The surface this nanobody covers is made mostly of loops, with helix at its edge, and mixes aromatic and aliphatic side chains with polar and positively charged ones. It belongs to general transcription factor II-I repeat domain-containing protein 1.

Target sequence: GSSGSSGLREQVQDLFNKKYGEALGIKYPVQVPYKRIKSNPGSVIIEGLPPGIPFRKPCTFGSQNLERILAVADKIKFTVTRPFQGLIPKPDESGPSSG

Starting nanobody: QVQLVESGGGLVQTGGSLRLSCAASGRTSSLKTMGWFRQAPGKEREFVSSILWIDGIAFYANSVKGRFTISRDNAKNTVYLQMNSLKAEDTAVYYCAASSRFLIGDDLEDEYDYWGQGTQVTVSS

A model of the two together, with the target as the first chain:
């Protein structure tokens, strides 16, 4: 891809999706549910973002903010405090799959 | 590009069963999530079920949990929705959808890249 802001947006999107998957106990990137988080503040807590940068869809940031986010990638952590209605993730649930 | 074609809809009585199919064609190797949505007359389209392509883990809306089962056939690039114990409120047009991203959650409709034409399911009492 491009080395411009669209490439940076993809990198930050992948980063956020990876960190969200980790918060769910999933080994691969999972799409962050931005609309649901916006409607339910506090259902997902995001820590480690650079000062002055709110949590938003990566497409809403300019390249300076995207670069700042990527620079602190190892500090970014998602925590799911309340499962979304209809999809209640349960790590290591005793379902049909034993994994 | 990916094309999705639903089939299996029809008329059934309350308590009956139907099996919907969605065949994917085109560049299907990029797909990570497939799912079903439905839209009843006068209502917003709503999430029904989804399945992750990599490991087959399935998710369900609370309104269908225990009655509907999603599954896939890797060889046919097809997903199925087995609908049991059907109720009048299950009457809707059912849409197959697919995404190149792993999607978990019921409020991610705008993250699905490909959509089928829909198949009508009518549950009569």

All structures and binding outcomes here are computed, and none has been measured. Residues are numbered sequentially along each chain, not by an antibody scheme.

At the start, the binder's CDR2 loop gathers L52, I54 and D55 around target Y28 and rests F59 on target L87. Its CDR3 loop follows the target from Y28 to R36, which forms a salt bridge with binder D106. Each round mutates the running best, initially this design.

Round 1. Does D55→I/F102→M reduce the binder's predicted affinity for the target?

Prediction: Yes, affinity seems to fall sharply. Binder D55 hydrogen-bonds to target Y28, while binder F102 lies against Y28 and P29 and pairs its backbone with that of target Q31. The variant cannot be placed reliably. Losing both a hydrogen-bond acceptor and an aromatic ring beside Y28 may explain this, though their effects cannot be separated.

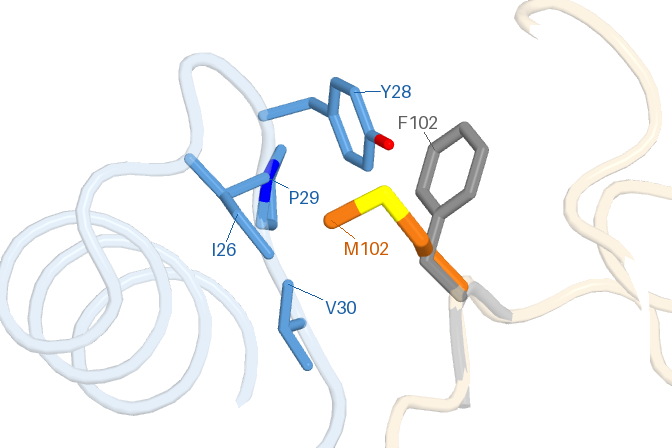
F102→M is overlaid on the earlier pose, with the old side chain gray, the new one orange, and target I26, Y28, P29 and V30 blue. Each close-up shows one of several predicted models, with close polar atoms joined by dashes; the text goes by what most predictions agree on, which may be fewer bonds.

Round 2. Is it correct to expect F102→W/D107→R to outperform the running best in binding?

Prediction: No, it underperforms. Tryptophan enlarges the ring that meets target Y28 and P29, and arginine puts a positive charge where binder D107 touches target R36. Crowding and repulsion are both plausible, but there is no dependable model of the new contacts.

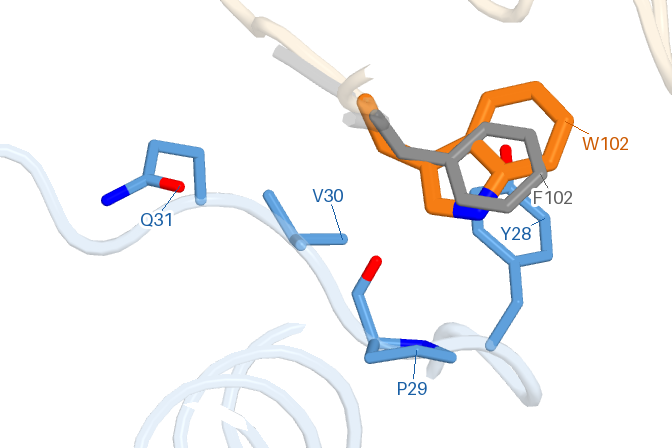
F102→W is shown beside target Y28, P29, V30 and Q31.

Round 3. True or false: L103→T/I104→W would boost computed affinity.

Prediction: False; affinity goes far down. Binder L103 originally leans on target Q31, and binder I104 on target V30. Threonine shortens the first side chain and tryptophan greatly enlarges the second, so either could spoil the fit. The variant finds no convincing position on the target.

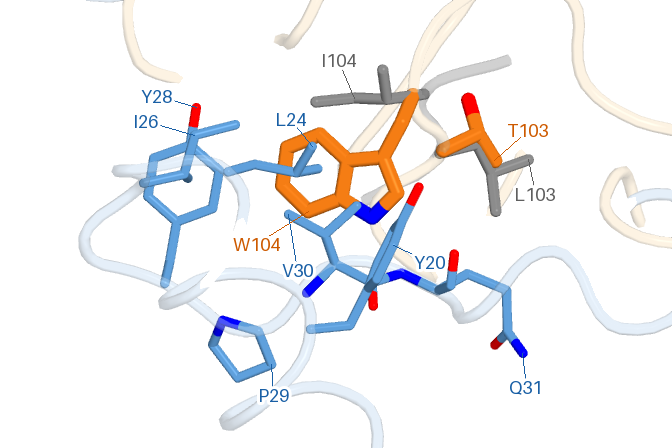
L103→T/I104→W is overlaid on the earlier pose near target Y20, L24, I26, V30 and Q31.

Round 4. Would you expect the I104→D variant to bind more tightly or more loosely than the running best?

Prediction: Much more loosely. This mutation alone is enough to leave the binding arrangement uncertain. Isoleucine gives target V30 a hydrocarbon partner, whereas aspartate carries a charge that is costly to withdraw from water. Position 104 probably needs a nonpolar side chain.

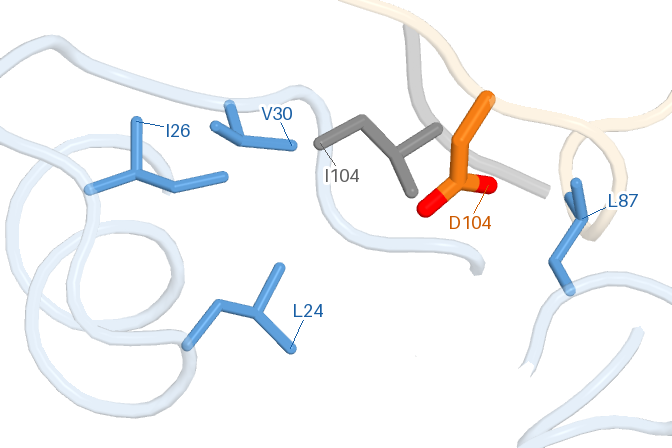
I104→D is superimposed on the earlier pose among target L24, I26, V30 and L87.

Round 5. How does L103→Q/D107→W rate as a modification to modelled binding?

Prediction: Very harmful, most likely. The binder's leucine against target Q31 becomes polar, and its aspartate beside target R36 becomes a bulky, neutral ring. Poorer packing or lost charge attraction could be responsible, but the modelled complex is too uncertain to say.

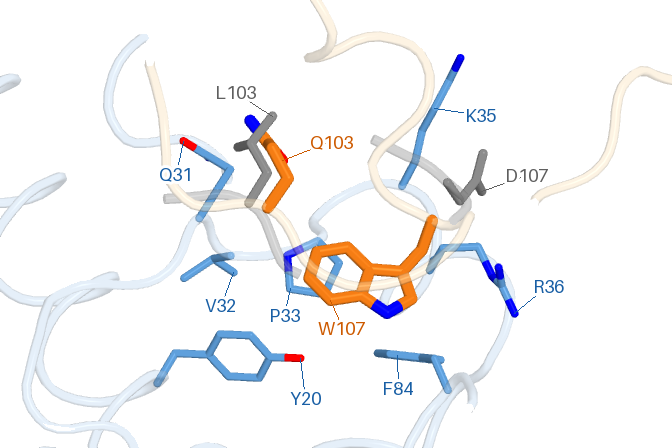
L103→Q/D107→W appears with target Q31, P33, K35, R36 and their neighbours.

Round 6. Does G105→P lower the binder's predicted affinity?

Prediction: Yes, affinity seems to decrease. Binder G105 only grazes target L87, and the proline variant has no trustworthy placement. Glycine allows backbone angles that proline forbids, so the cost may lie in the shape of CDR3. The starting design remains the running best.

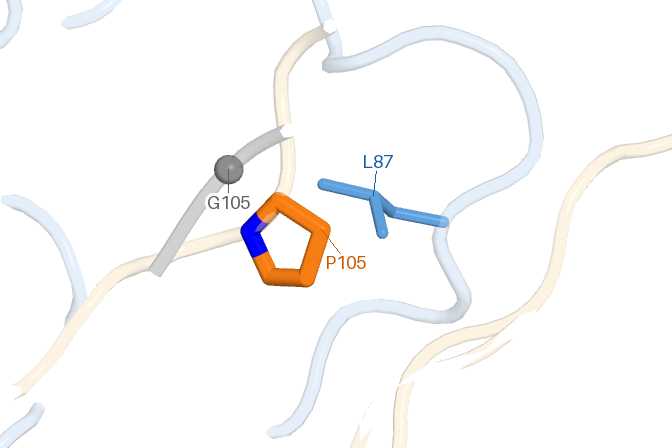
G105→P is shown next to target L87.

Round 7. Is it fair to say that I57→L/R101→K outperforms the running best in computed binding?

Prediction: Yes, it outperforms it. In CDR2, I57 merely brushes target Y28, whereas L57 settles against target I26, L87 and K90. The binder shifts, and its A58 gains a backbone hydrogen bond with target I88. In CDR3, K101 gives up the hydrogen bond that R101 makes to target Q31.

Leucine branches farther from the backbone than isoleucine, which may help it reach this largely nonpolar patch, though this round alone cannot assign the credit. Both mutations are carried forward.

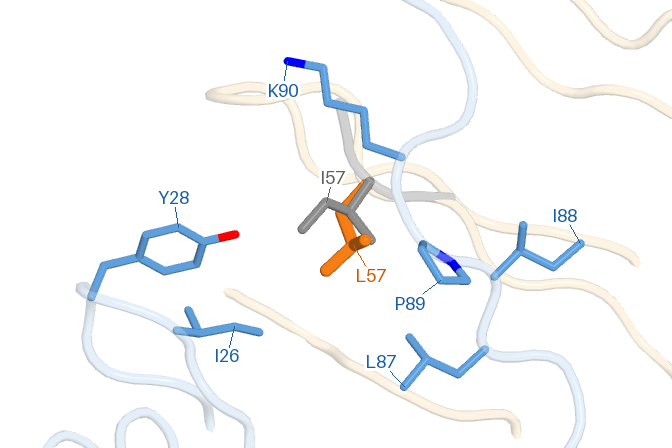
I57→L is shown near target I26, Y28, L87, I88 and K90, with the old binder overlaid on the new pose.

Round 8. True or false: F102→Y would raise the binder's predicted affinity.

Prediction: True, affinity goes up. In the running best, binder F102 rests on target Y28 and shares a backbone hydrogen bond with target Q31. Tyrosine keeps both and also meets target P29, as phenylalanine does in the starting design. Its hydroxyl shows no hydrogen bond to the target, so a better-seated ring is the likelier explanation. Y102 joins the running best.

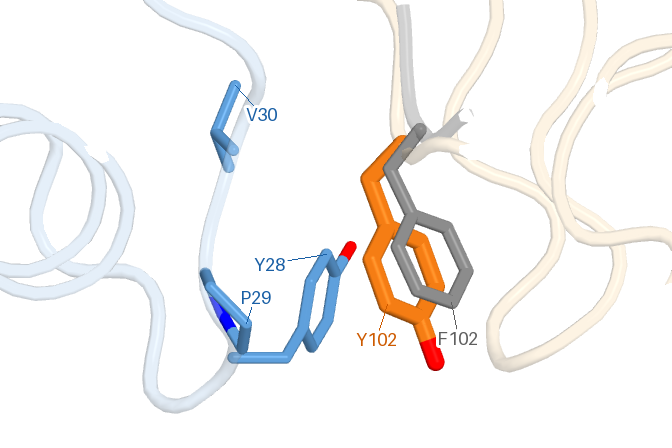
F102→Y is drawn with target Y28, P29 and V30.

Round 9. Is the L57→Y variant expected to hold the target more tightly or more loosely than the running best?

Prediction: More loosely. Binder L57 now lies against target L87 and P89, while tyrosine contacts target K90 instead. The binder moves, bringing its I104 onto target L87 but breaking the backbone bond between binder A58 and target I88. The ring may be too large to let those backbones meet.

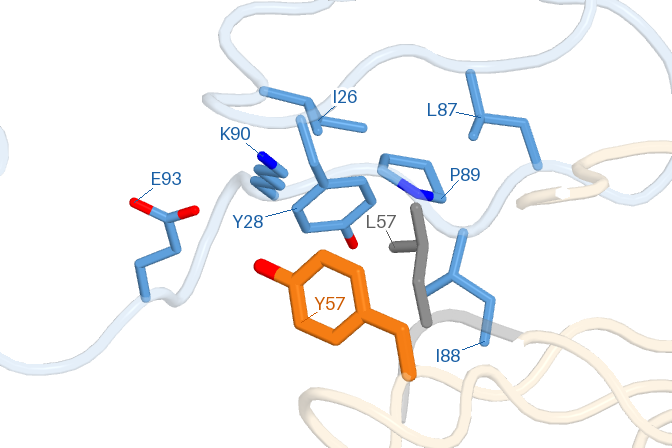
L57→Y appears among target L87, I88, P89 and K90.

Round 10. How would you rate the effect of L57→I on predicted binding?

Prediction: Harmful, most likely. Restoring the original isoleucine trades packing against target L87 and P89 for glancing contact with L87 and K90. Because binder K101 stays in place, this comparison shows that leucine itself contributes. The two side chains are isomers, which points to shape as the reason. L57 stays.

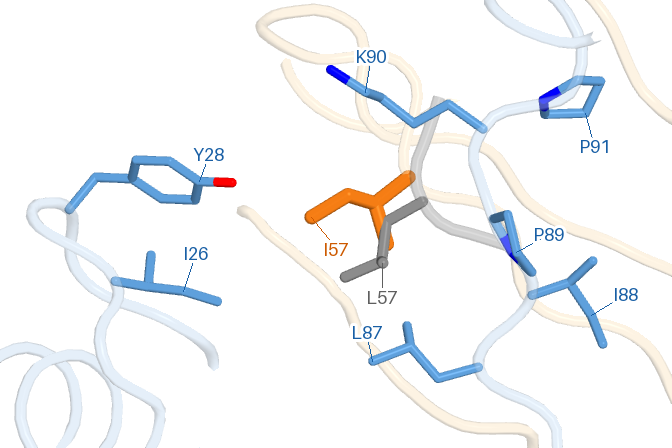
L57→I is shown near target I26, L87, P89 and K90.

Round 11. Does D55→F/D107→E weaken the binder's computed affinity?

Prediction: Yes, affinity seems to drop steeply. Phenylalanine cannot reproduce the hydrogen bond from binder D55 to target Y28. Glutamate preserves the charge of binder D107, which now sits against target K35, but extends it farther out. With no credible placement for the variant, neither mutation can be singled out.

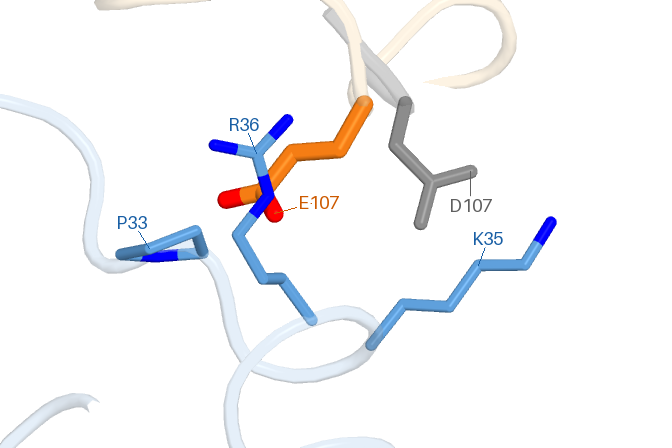
D107→E is overlaid on the earlier pose beside target P33, K35 and R36.

Round 12. Is it correct to say that D107→S beats the running best in modelled binding?

Prediction: No, it falls far short. Binder D107 touches target K35, whereas serine finds no lasting partner. The binder slides, with K101 meeting target Q31 and I104 meeting target L24 and L87. Meanwhile, binder L57 leaves target L87, and binder A58 and framework residue Y60 lose their respective backbone bond and packing with target I88.

The negative charge near target K35 and R36 may help orient the whole nanobody, which would explain why a CDR3 mutation disturbs CDR2.

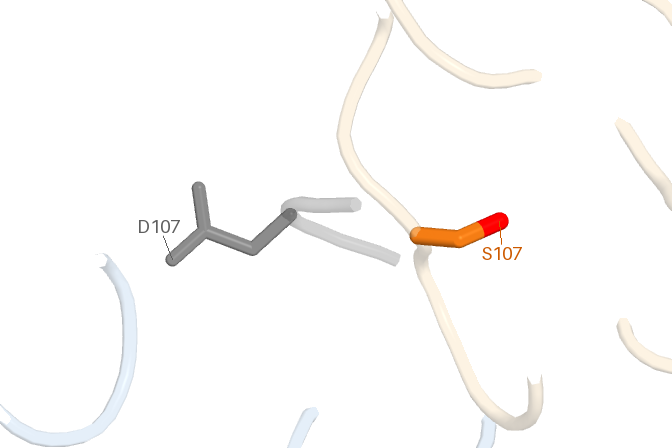
D107→S is shown with the old binder overlaid on the new pose and no target residue near enough to draw.

Round 13. True or false: A58→F/F59→R would increase predicted affinity.

Prediction: False; affinity goes down. Binder position 58 exchanges its backbone hydrogen bond with target I88 for packing against that residue. At position 59, phenylalanine's contact with target L87 gives way to an arginine lying along target F84 and Q85 and hydrogen-bonding to the Q85 backbone. Binder Y60 also loses target I88. The new contacts apparently do not repay those surrendered.

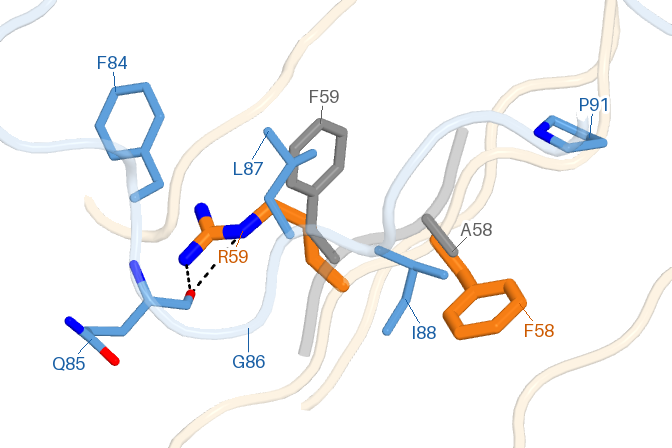
A58→F/F59→R is drawn alongside target F84, Q85, G86, L87 and I88.

Round 14. Would you expect tighter or looser binding from the D55→P variant than from the running best?

Prediction: Far looser. Binder D55 both touches and hydrogen-bonds to target Y28, and the proline variant yields no reliable complex. Proline removes the carboxylate and also constrains the CDR2 backbone. Either could matter, although the missing hydrogen bond is common to the isoleucine, phenylalanine and proline variants, all of which fare much worse.

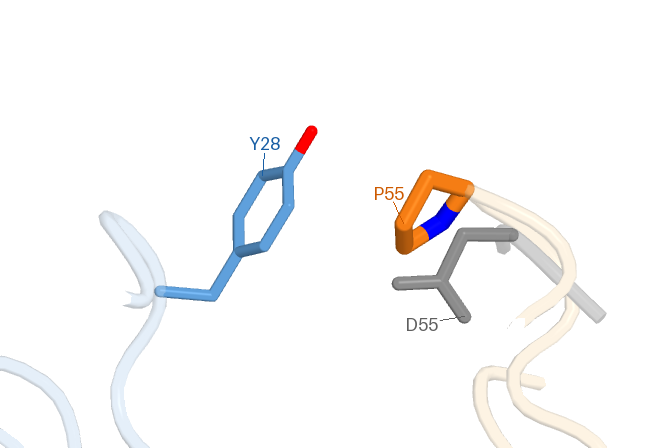
D55→P is shown beside target Y28.

Round 15. How does I54→K/D107→Y rate as a change to computed binding?

Prediction: Harmful, most likely. Lysine at binder position 54 still touches target Y28, while tyrosine at 107 trades target K35 for Q31 and P33, hydrogen-bonding to the Q31 backbone. The binder repositions, so that K101 meets target Q31 and I104 meets target L24 and I26. However, binder L52 and D55 lose their packing against target Y28, and binder L57 loses target L87. CDR3 seems to gain at the expense of CDR2.

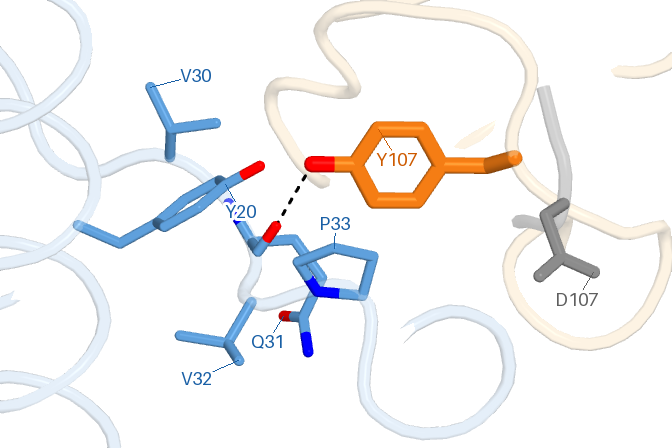
D107→Y appears near target Y20, V30, Q31, V32 and P33, with the old binder overlaid on the new pose.

Round 16. Does L52→I reduce the binder's predicted affinity?

Prediction: No, affinity seems to increase. Both side chains at this CDR2 position rest against target Y28, so the contacts do not explain the gain. Isoleucine's branching may fit the ring better or steady the local backbone. The mutation is kept.

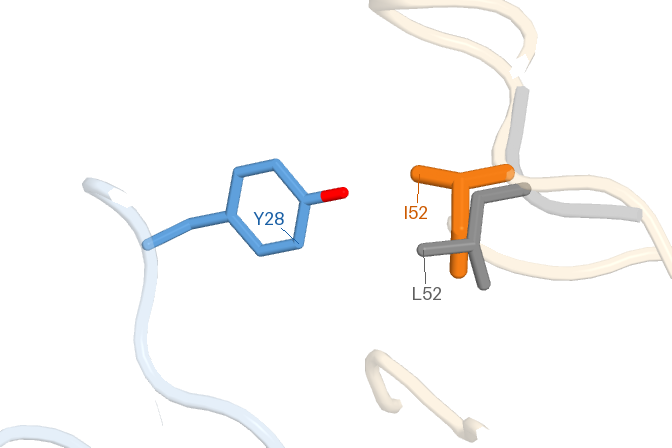
L52→I is drawn next to target Y28.

Round 17. Is it correct to expect E111→R to outperform the running best in binding?

Prediction: No, it underperforms by a wide margin. Binder E111 lies against target Q31, which arginine hardly reaches, and binder L108 loses its contact with target P33. A longer side chain of opposite charge may distort this end of CDR3 or be unwelcome near the target's basic residues.

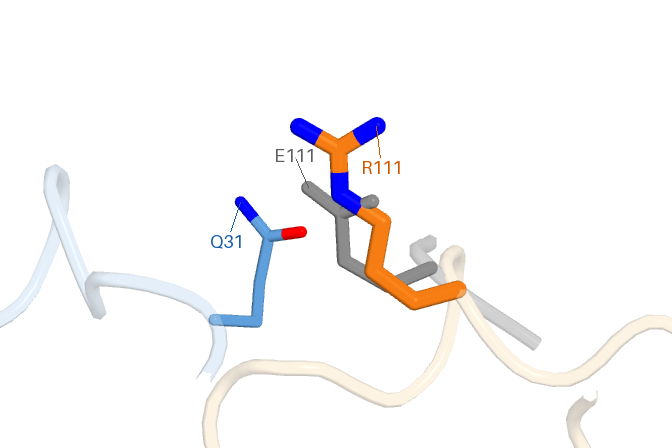
E111→R is shown with target Q31.

The best design overall comes from round 16 and carries L52→I/I57→L/R101→K/F102→Y. It is predicted to bind far better than the starting nanobody, and its interface is modelled with confidence.

Final sequence: QVQLVESGGGLVQTGGSLRLSCAASGRTSSLKTMGWFRQAPGKEREFVSSIIWIDGLAFYANSVKGRFTISRDNAKNTVYLQMNSLKAEDTAVYYCAASSKYLIGDDLEDEYDYWGQGTQVTVSS

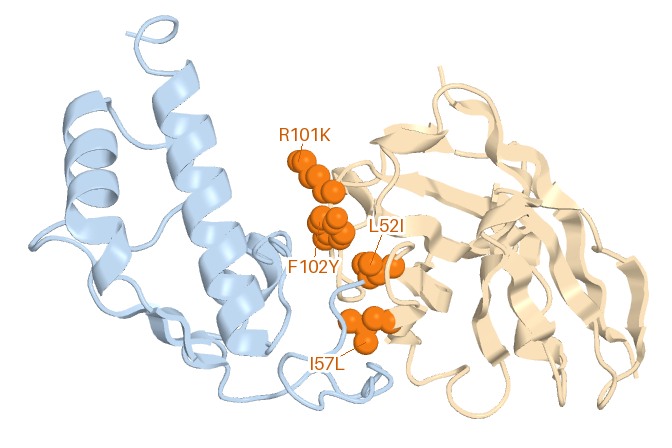
The whole final complex has the target in pale blue and the binder in pale orange, with side chains that differ from the start as orange spheres.

The predictions favour a binder that surrounds target Y28 with aliphatic side chains at 52 and 54, a hydrogen-bonding aspartate at 55 and tyrosine at 102. Along target F84 to I88, they favour leucine at 57 and keeping the pair of small A58 and aromatic F59. There, binder A58 and Y60 form backbone hydrogen bonds with target I88 and G86, and binder K65 bonds to the backbone of target Q85.

In CDR3, they favour nonpolar I104 against target V30 and F84, glycine at 105, and keeping L103 and L108 against target Q31 and P33. The acidic residues also appear worth retaining: binder D106 forms the salt bridge with target R36, E111 meets target Q31, and D107 is costly to replace with serine, although it is not among the final contacts. The value of K101 on its own is untested.

The predictions discourage proline at 55 or 105, a negative charge at 104, arginine at 111, and tyrosine or isoleucine at 57. More broadly, they disfavour new contacts that come at the cost of CDR2's fit against target Y28, L87 and I88.